# Antibody Fv variants against Listeria protein LMHCC_1068

The starting design is an antibody Fv with no reliably predicted position on its target, the UPF0473 protein LMHCC_1068 of Listeria monocytogenes serotype 4a. All structures and outcomes here are inferred from computational predictions, not measured.

Target: MAEEHNHNHEEENIIWITNEEGKEEAYEILFDFDSKDFDKSYVLYFPAGKGEDEEIEILASSYIQDEEGKQGQLKPVETDEEWDMIEEILATFLADEDEE

Starting design: VH: QVQLVQSGAEVKKPGASVKVSCKGSGYLFDASIMHWVRQAPGQRLEWIGEIRPFRNKAYYNQKFKGRVTLTVDISASTAYMELSSLRSEDTAVYYCARAQLLEMKLWAMDVWGQGTLVTVSS VL: DVVMTQSPLSLPVTPGEPASISCRSSQSLVDSDDNSYLNWYLQKPGQSPQLLIYGGSNRFSGVPDRFSGSGSGTDFTLKISRVEAEDVGVYYCMQSLPGSSTFGQGTKVEIK

Backbone model:
């Protein structure tokens, strides 16, 4: 079964999202994770192709894994509790990268 | 290194508004919380509010709700605090401060801006 | 509406002697996972505040061993085992529950 959010690309860690104008835009996955507390999965990503000297805006979406354990359709993060969790995990992820 | 650089001192008349900027560098702006704190001459530190740039969500000290607006420009790594309907009691040094997650759930303001003096006088 | 109360408000000390500052909150600052939402800051004369202690008892990086924090629930203490001249300034406790923060009144530490 093909994932609905992966449009014809063979590159790992790239997702394509259709904008309000109907154009597909490429995003790089920063990381994803599962939450037992919310029974959902979450992916953090940023626009692909940004230069080294551009500020990166990180985005987050939720999804439910399909029958193969892959990303289903991306949906907005809905609650403050979910956002609080995502913010803490992002901050932890970035602290670990500084140590590498 | 992490730095917060604030805009320069302001002199305002009662009833005016002031907008103080705080530019962050040396860290990912989205992954932190920006607080605003003021200190009137000879008085204690007073928390104004915080903004979470990642979701553009602000929380305010109820004392200031309705007069203060916190915003961010993520592409410029800059936070703003706007205080309207200024009174002489608003004369203070205004600080921005970045909170970092130091342990799970434990955020603390580990980097502070230099402060911006706002003077409200007739 | 969390009220933070510090004691004493003024603390003259002799260099080399210990100092102790109390901070009380109107509500528990400890969650069910034993996280303490209480931080300590020092504002030296003419400077921006700086972080000393987070989570009730954790020294921030670069803070000397003579500073220690303790307490739980509503009652917290900052201790300086041997006060040095560079330690003068105003010490603030601050509650940092999610989405809300409140400073205590401050304790001015100065050399006798």

Numbering is sequential along each chain. Binder residues are labelled heavy or light.

## Variant 1: heavy W30 and R105

Heavy D to W at position 30 and K to R at position 105 give no predicted change. Neither design settles on the target, so there are no contacts to compare, and the start remains the running best.

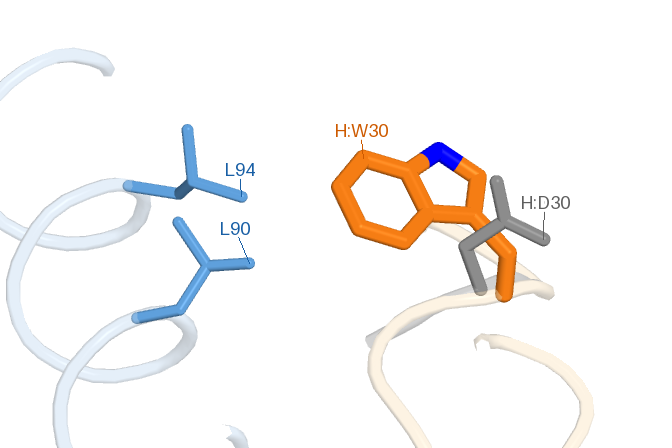
Heavy W30 replacing D near target L90 and L94, old binder overlaid on the new pose (old side chain gray, new orange, target blue). The close-ups each come from a single predicted structure, whose polar contacts are dashed; only those that persist from model to model count as bonds in the text.

## Variant 2: heavy H55, R104 and N107

Heavy R to H at position 55, M to R at position 104 and W to N at position 107 leave the prediction equally poor. Placement stays uncertain, and the start is retained.

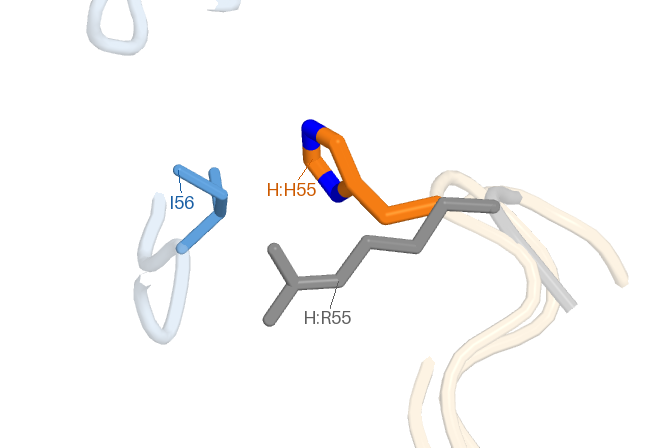
Heavy H55 replacing R near target I56, old binder overlaid on the new pose.

## Variant 3: heavy I54 and N55

No predicted change follows heavy F to I at position 54 and R to N at position 55. Again no dependable interface forms, and neither replacement is kept.

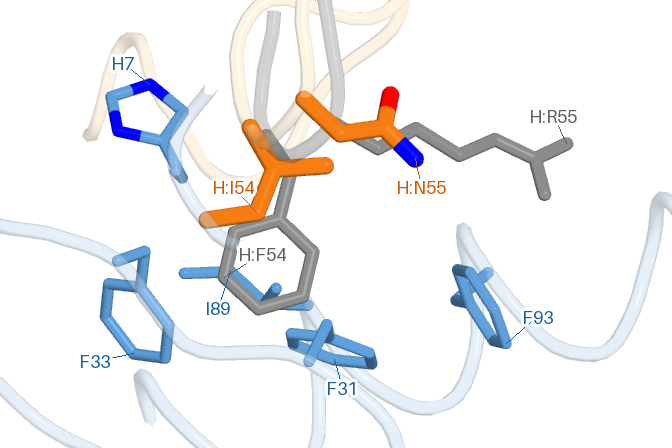
Heavy I54 and N55, old binder overlaid, with target H7, F31, F33, I89 and F93.

## Variant 4: heavy K28 and L29, light A56

Heavy L to K at position 28, heavy F to L at position 29 and light G to A at position 56 give a predicted gain. The Fv now sits against the target's acidic helix, D80 to L94, and the loop from E55 to I58.

Heavy K28 forms a salt bridge with target E55 and rests against target L94, a pairing suited to lysine's charged tip and long hydrocarbon stem. Heavy L29 and light A56 make no persistent contact but could shape their loops, so no single replacement can be credited. All three enter the running best.

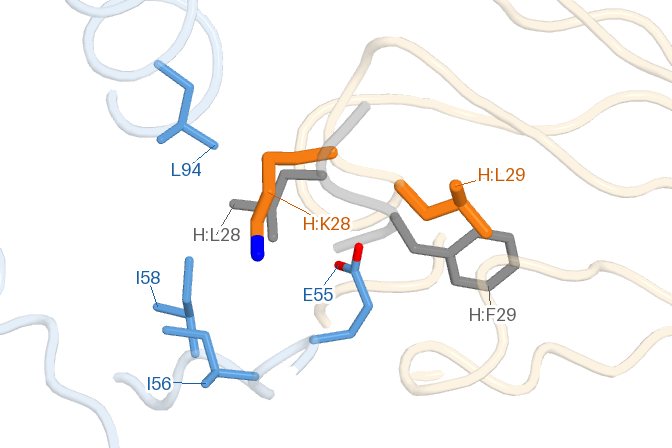
Heavy K28 and L29 replacing L and F, with target E55, I56, I58 and L94.

## Variant 5: heavy T52 and H55

Heavy R to T at position 52 and R to H at position 55 cause a predicted loss and are discarded. In the running best, both arginines form salt bridges with target D84 and E87, and heavy R55 also reaches target D80 and W83. The variant has no reliable pose, plausibly because shorter, largely uncharged side chains cannot pair with this acidic patch.

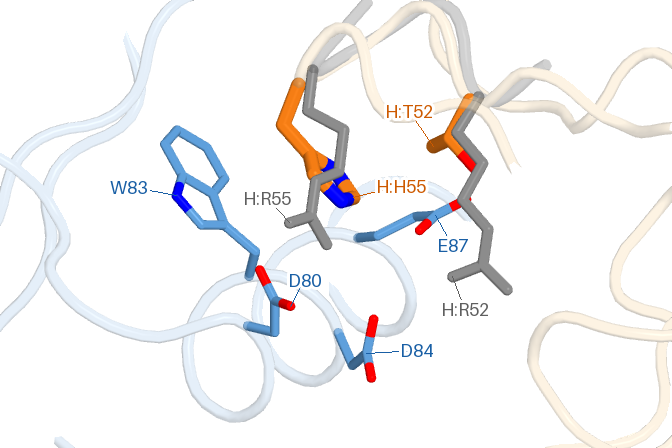
Heavy T52 and H55 replacing arginines, with target D80, W83, D84 and E87.

## Variant 6: heavy W30 and I55

Heavy D to W at position 30 with R to I at position 55 yields a predicted loss, and placement becomes uncertain. Heavy D30 only grazes the target loop and L90, whereas heavy R55 holds salt bridges that isoleucine cannot form. Lost charge is a likely cause, though tryptophan's bulk may contribute. The running best stands.

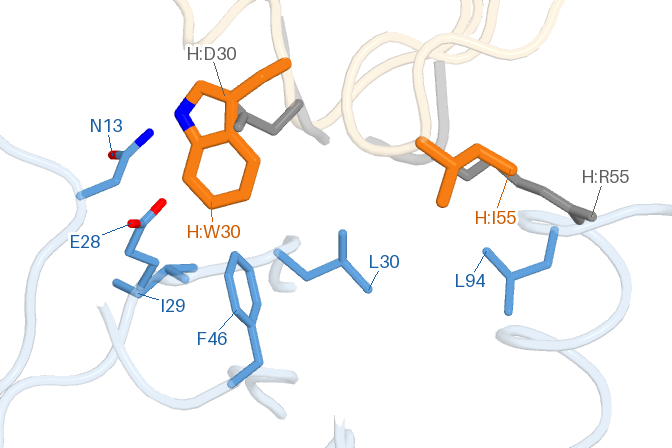
Heavy W30 and I55, old binder overlaid, with target N13, E28, I29, L30, F46 and L94.

## Variant 7: heavy N28, T30 and G31

Heavy K to N at position 28, D to T at position 30 and A to G at position 31 leave the prediction about level. Heavy N28 trades the salt bridge to target E55 for a backbone hydrogen bond with target D98. Heavy T30 meets target L94, while heavy G31 loosens contact with target A91 and L94. Elsewhere, heavy I74 and S75 reach target E55, and heavy R55 loses its bridge to target E87. These shifts appear to cancel, and nothing is carried forward.

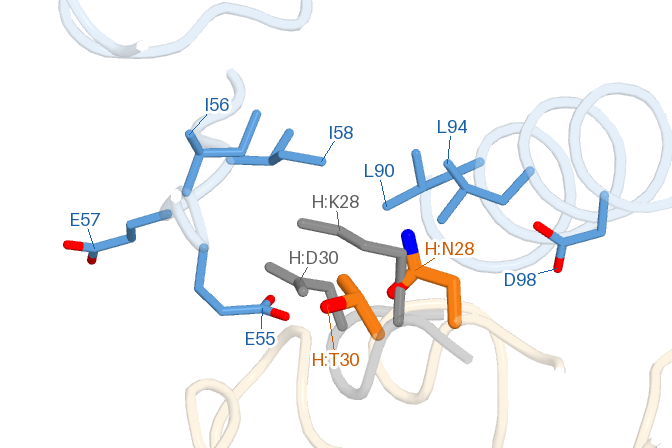
Heavy N28 and T30 replacing K and D, with target E55 to I58, L90, L94 and D98.

## Variant 8: heavy H55 and R105

Heavy R to H at position 55 and K to R at position 105 bring a predicted loss and are dropped. The Fv no longer docks convincingly. Heavy K105 merely brushes target E88 and its replacement keeps the charge, so the missing heavy R55 salt bridges are the likelier explanation.

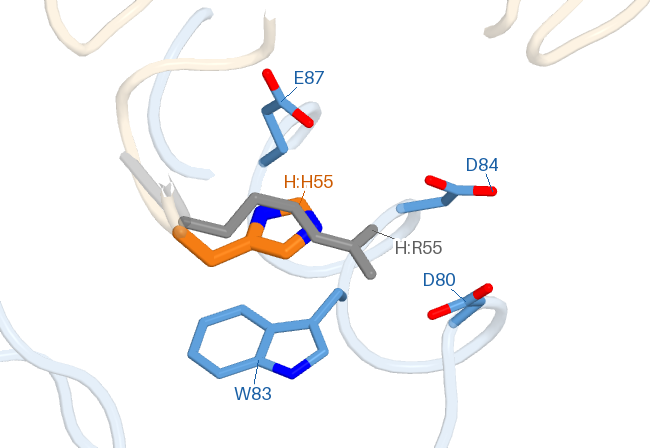
Heavy H55 replacing R, with target D80, W83, D84 and E87.

## Variant 9: heavy T54 and N55

With heavy F to T at position 54 and R to N at position 55, the result is a predicted loss and an undefined pose. In the running best, which stands, heavy F54 lies against target I58, W83, I86, E87 and L90. Two small polar residues probably sacrifice both this mostly hydrophobic packing and the neighbouring salt bridges.

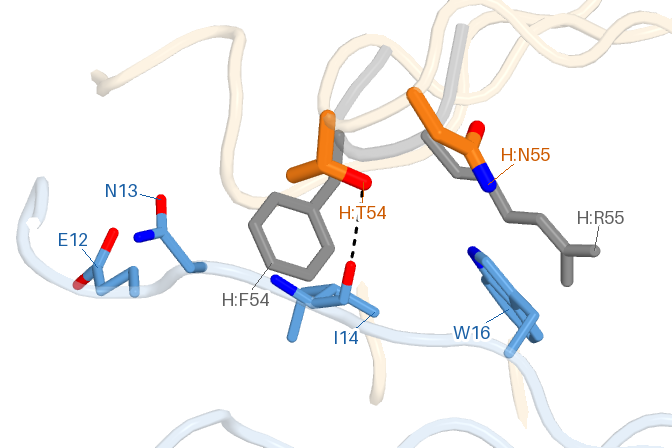
Heavy T54 and N55, old binder overlaid, with target E12, N13, I14 and W16.

## Variant 10: heavy T28 and Q30

Heavy K to T at position 28 and D to Q at position 30 produce a large predicted gain. Heavy T28 gives up the bridge to target E55 but still touches target L94. Where aspartate only skimmed the loop, heavy Q30 packs against target E57 and I58 and hydrogen bonds to the I58 backbone. Heavy F54 adds contacts with target L44 and L59, and heavy A31 shifts from target L94 to L90.

A longer, neutral amide probably suits this acidic loop better than a carboxylate, although neither replacement is tested alone. Both join the running best.

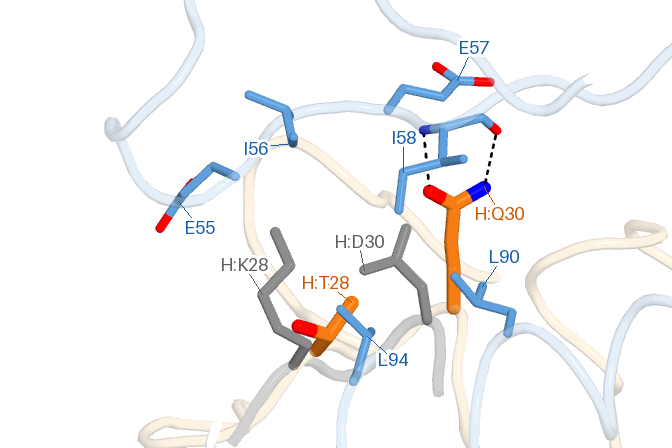
Heavy T28 and Q30 replacing K and D, with target E55 to I58, L90 and L94.

## Variant 11: heavy K59, N104 and Y107

Heavy Y to K at position 59, M to N at position 104 and W to Y at position 107 incur a large predicted loss. Heavy K59 loses a faint contact with target D80, heavy N104 leaves target E88, and heavy Y107 scarcely reaches target E87 and E88, where tryptophan packed. Heavy R52 also loses its bridge to target D84. Smaller CDR-H3 side chains may support the helix less well. None is kept.

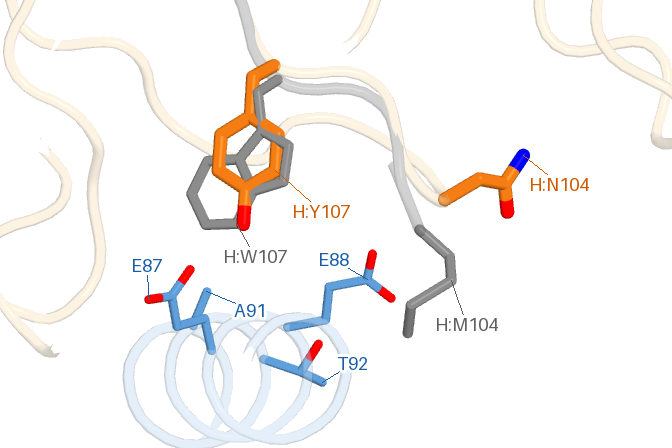
Heavy N104 and Y107 replacing M and W, with target E87, E88, A91 and T92.

## Variant 12: heavy W28, H30 and I107

Heavy T to W at position 28, Q to H at position 30 and W to I at position 107 lead to a large predicted loss and are rejected. The old residues engage target L94, the loop, and E87 and E88, respectively. With no trustworthy pose remaining, contacts cannot show which replacement matters most.

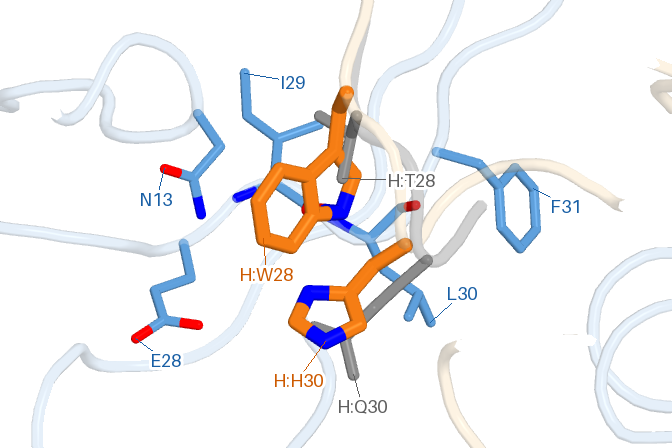
Heavy W28 and H30, old binder overlaid, with target N13 and E28 to F31.

## Variant 13: heavy I54, H57 and K101

Heavy F to I at position 54, K to H at position 57 and L to K at position 101 make little predicted difference. Heavy I54 retains only target I58, E87 and L90, and heavy H57 loses the salt bridge to target D80. Heavy K101 preserves leucine's packing on target E88 and A91, adding a bridge to E88 and a hydrogen bond to target T92, which may compensate. The running best is unchanged.

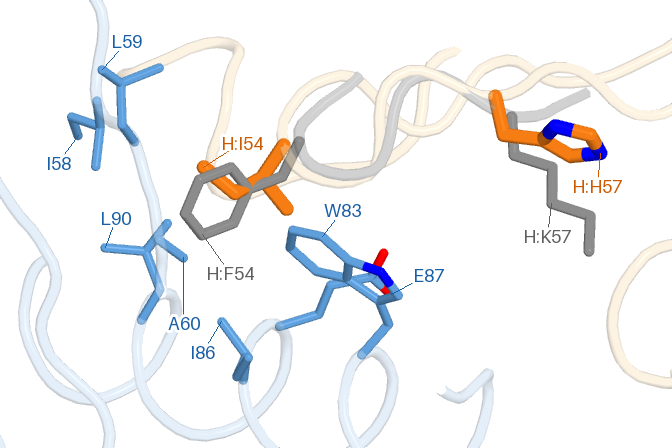
Heavy I54 and H57 replacing F and K, with target I58 to A60, W83, I86, E87 and L90.

## Variant 14: heavy W30 and N104

Heavy Q to W at position 30 and M to N at position 104 give a large predicted loss and are set aside. Heavy W30 covers the target loop and L90, but its hydrogen bond moves from the backbone of target I58 to that of I56. Heavy T28 and A31 lose their helix contacts, suggesting that the bulky ring displaces CDR-H1. Heavy N104 also weakens contact with target E88, so either replacement could be responsible.

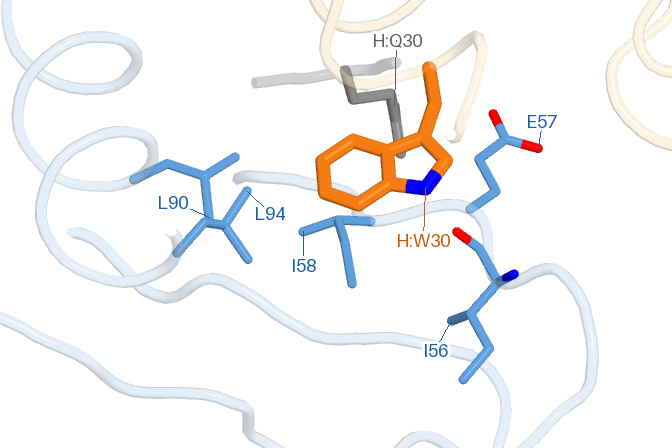
Heavy W30 replacing Q, with target I56 to I58, L90 and L94.

## Variant 15: heavy L54, light Y99

Heavy F to L at position 54 and light G to Y at position 99 deliver a predicted gain. Heavy L54 covers less surface than phenylalanine but keeps target I58, W83, E87 and L90. Where glycine made no lasting contact, light Y99 lies against target D80 and D84 and hydrogen bonds to D84. Heavy Y59 also closes onto target D80. The added coverage of the helix plausibly helps, though the two effects are not separated. Both replacements pass into the running best.

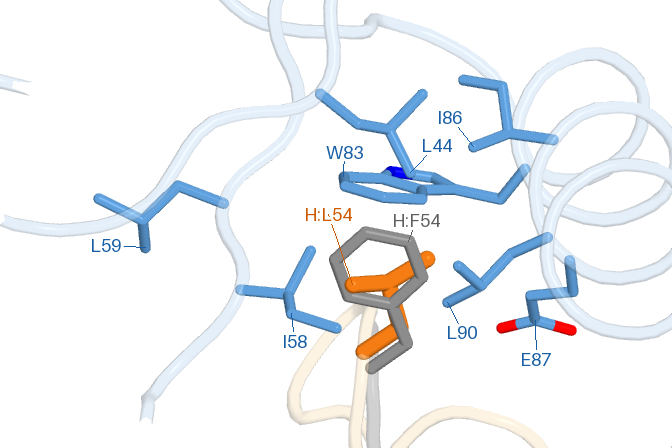
Heavy L54 replacing F, with target L44, I58, L59, W83, I86, E87 and L90.

## Variant 16: heavy G105, light D30

Heavy K to G at position 105 and light V to D at position 30 are predicted to be roughly neutral. Heavy G105 exchanges a marginal contact with target E88 for a backbone hydrogen bond, and light position 30 stays clear of the target. Heavy Y59 loses its packing on target D80 and heavy S77 its hydrogen bond to target E55, perhaps offsetting the new bond. Neither replacement is adopted.

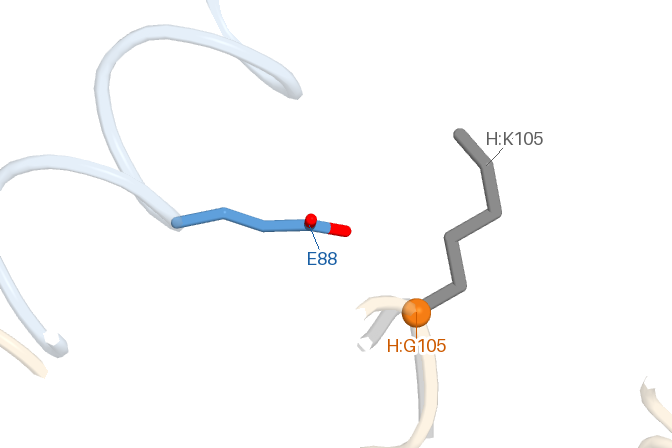
Heavy G105 replacing K, with target E88.

## The final design and what the target favors

Variant 15 is the overall best, with a large predicted gain over the start. It carries heavy T28, L29, Q30 and L54, and light A56 and Y99.

Final design: VH: QVQLVQSGAEVKKPGASVKVSCKGSGYTLQASIMHWVRQAPGQRLEWIGEIRPLRNKAYYNQKFKGRVTLTVDISASTAYMELSSLRSEDTAVYYCARAQLLEMKLWAMDVWGQGTLVTVSS VL: DVVMTQSPLSLPVTPGEPASISCRSSQSLVDSDDNSYLNWYLQKPGQSPQLLIYGASNRFSGVPDRFSGSGSGTDFTLKISRVEAEDVGVYYCMQSLPYSSTFGQGTKVEIK

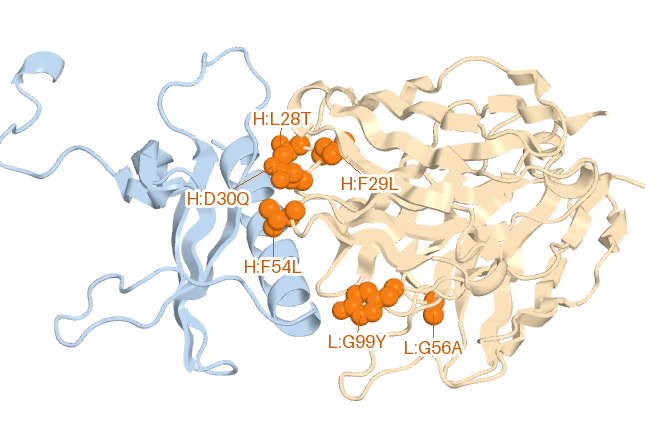
The final complex, with the target pale blue, the binder pale orange and side chains that differ from the start as orange spheres.

The predictions favor positive charge at heavy positions 52, 55 and 57, facing target D80, D84 and E87, with light Y99 adding a ring and a hydrogen bond nearby. Heavy position 54 suits a hydrophobic side chain between target I58 and the helix, and leucine, phenylalanine and isoleucine all appear acceptable. By the loop, the favored pairing is compact heavy T28 with neutral heavy Q30, which bonds to the target backbone. Heavy W107 and L101 supply packing around target E88, and heavy position 105 appears tolerant.

The predictions disfavor removing heavy R55, placing aromatic rings at heavy position 30, and shrinking heavy M104 or W107. Each of these cautions rests on variants with several replacements, but each recurs among the predicted losses.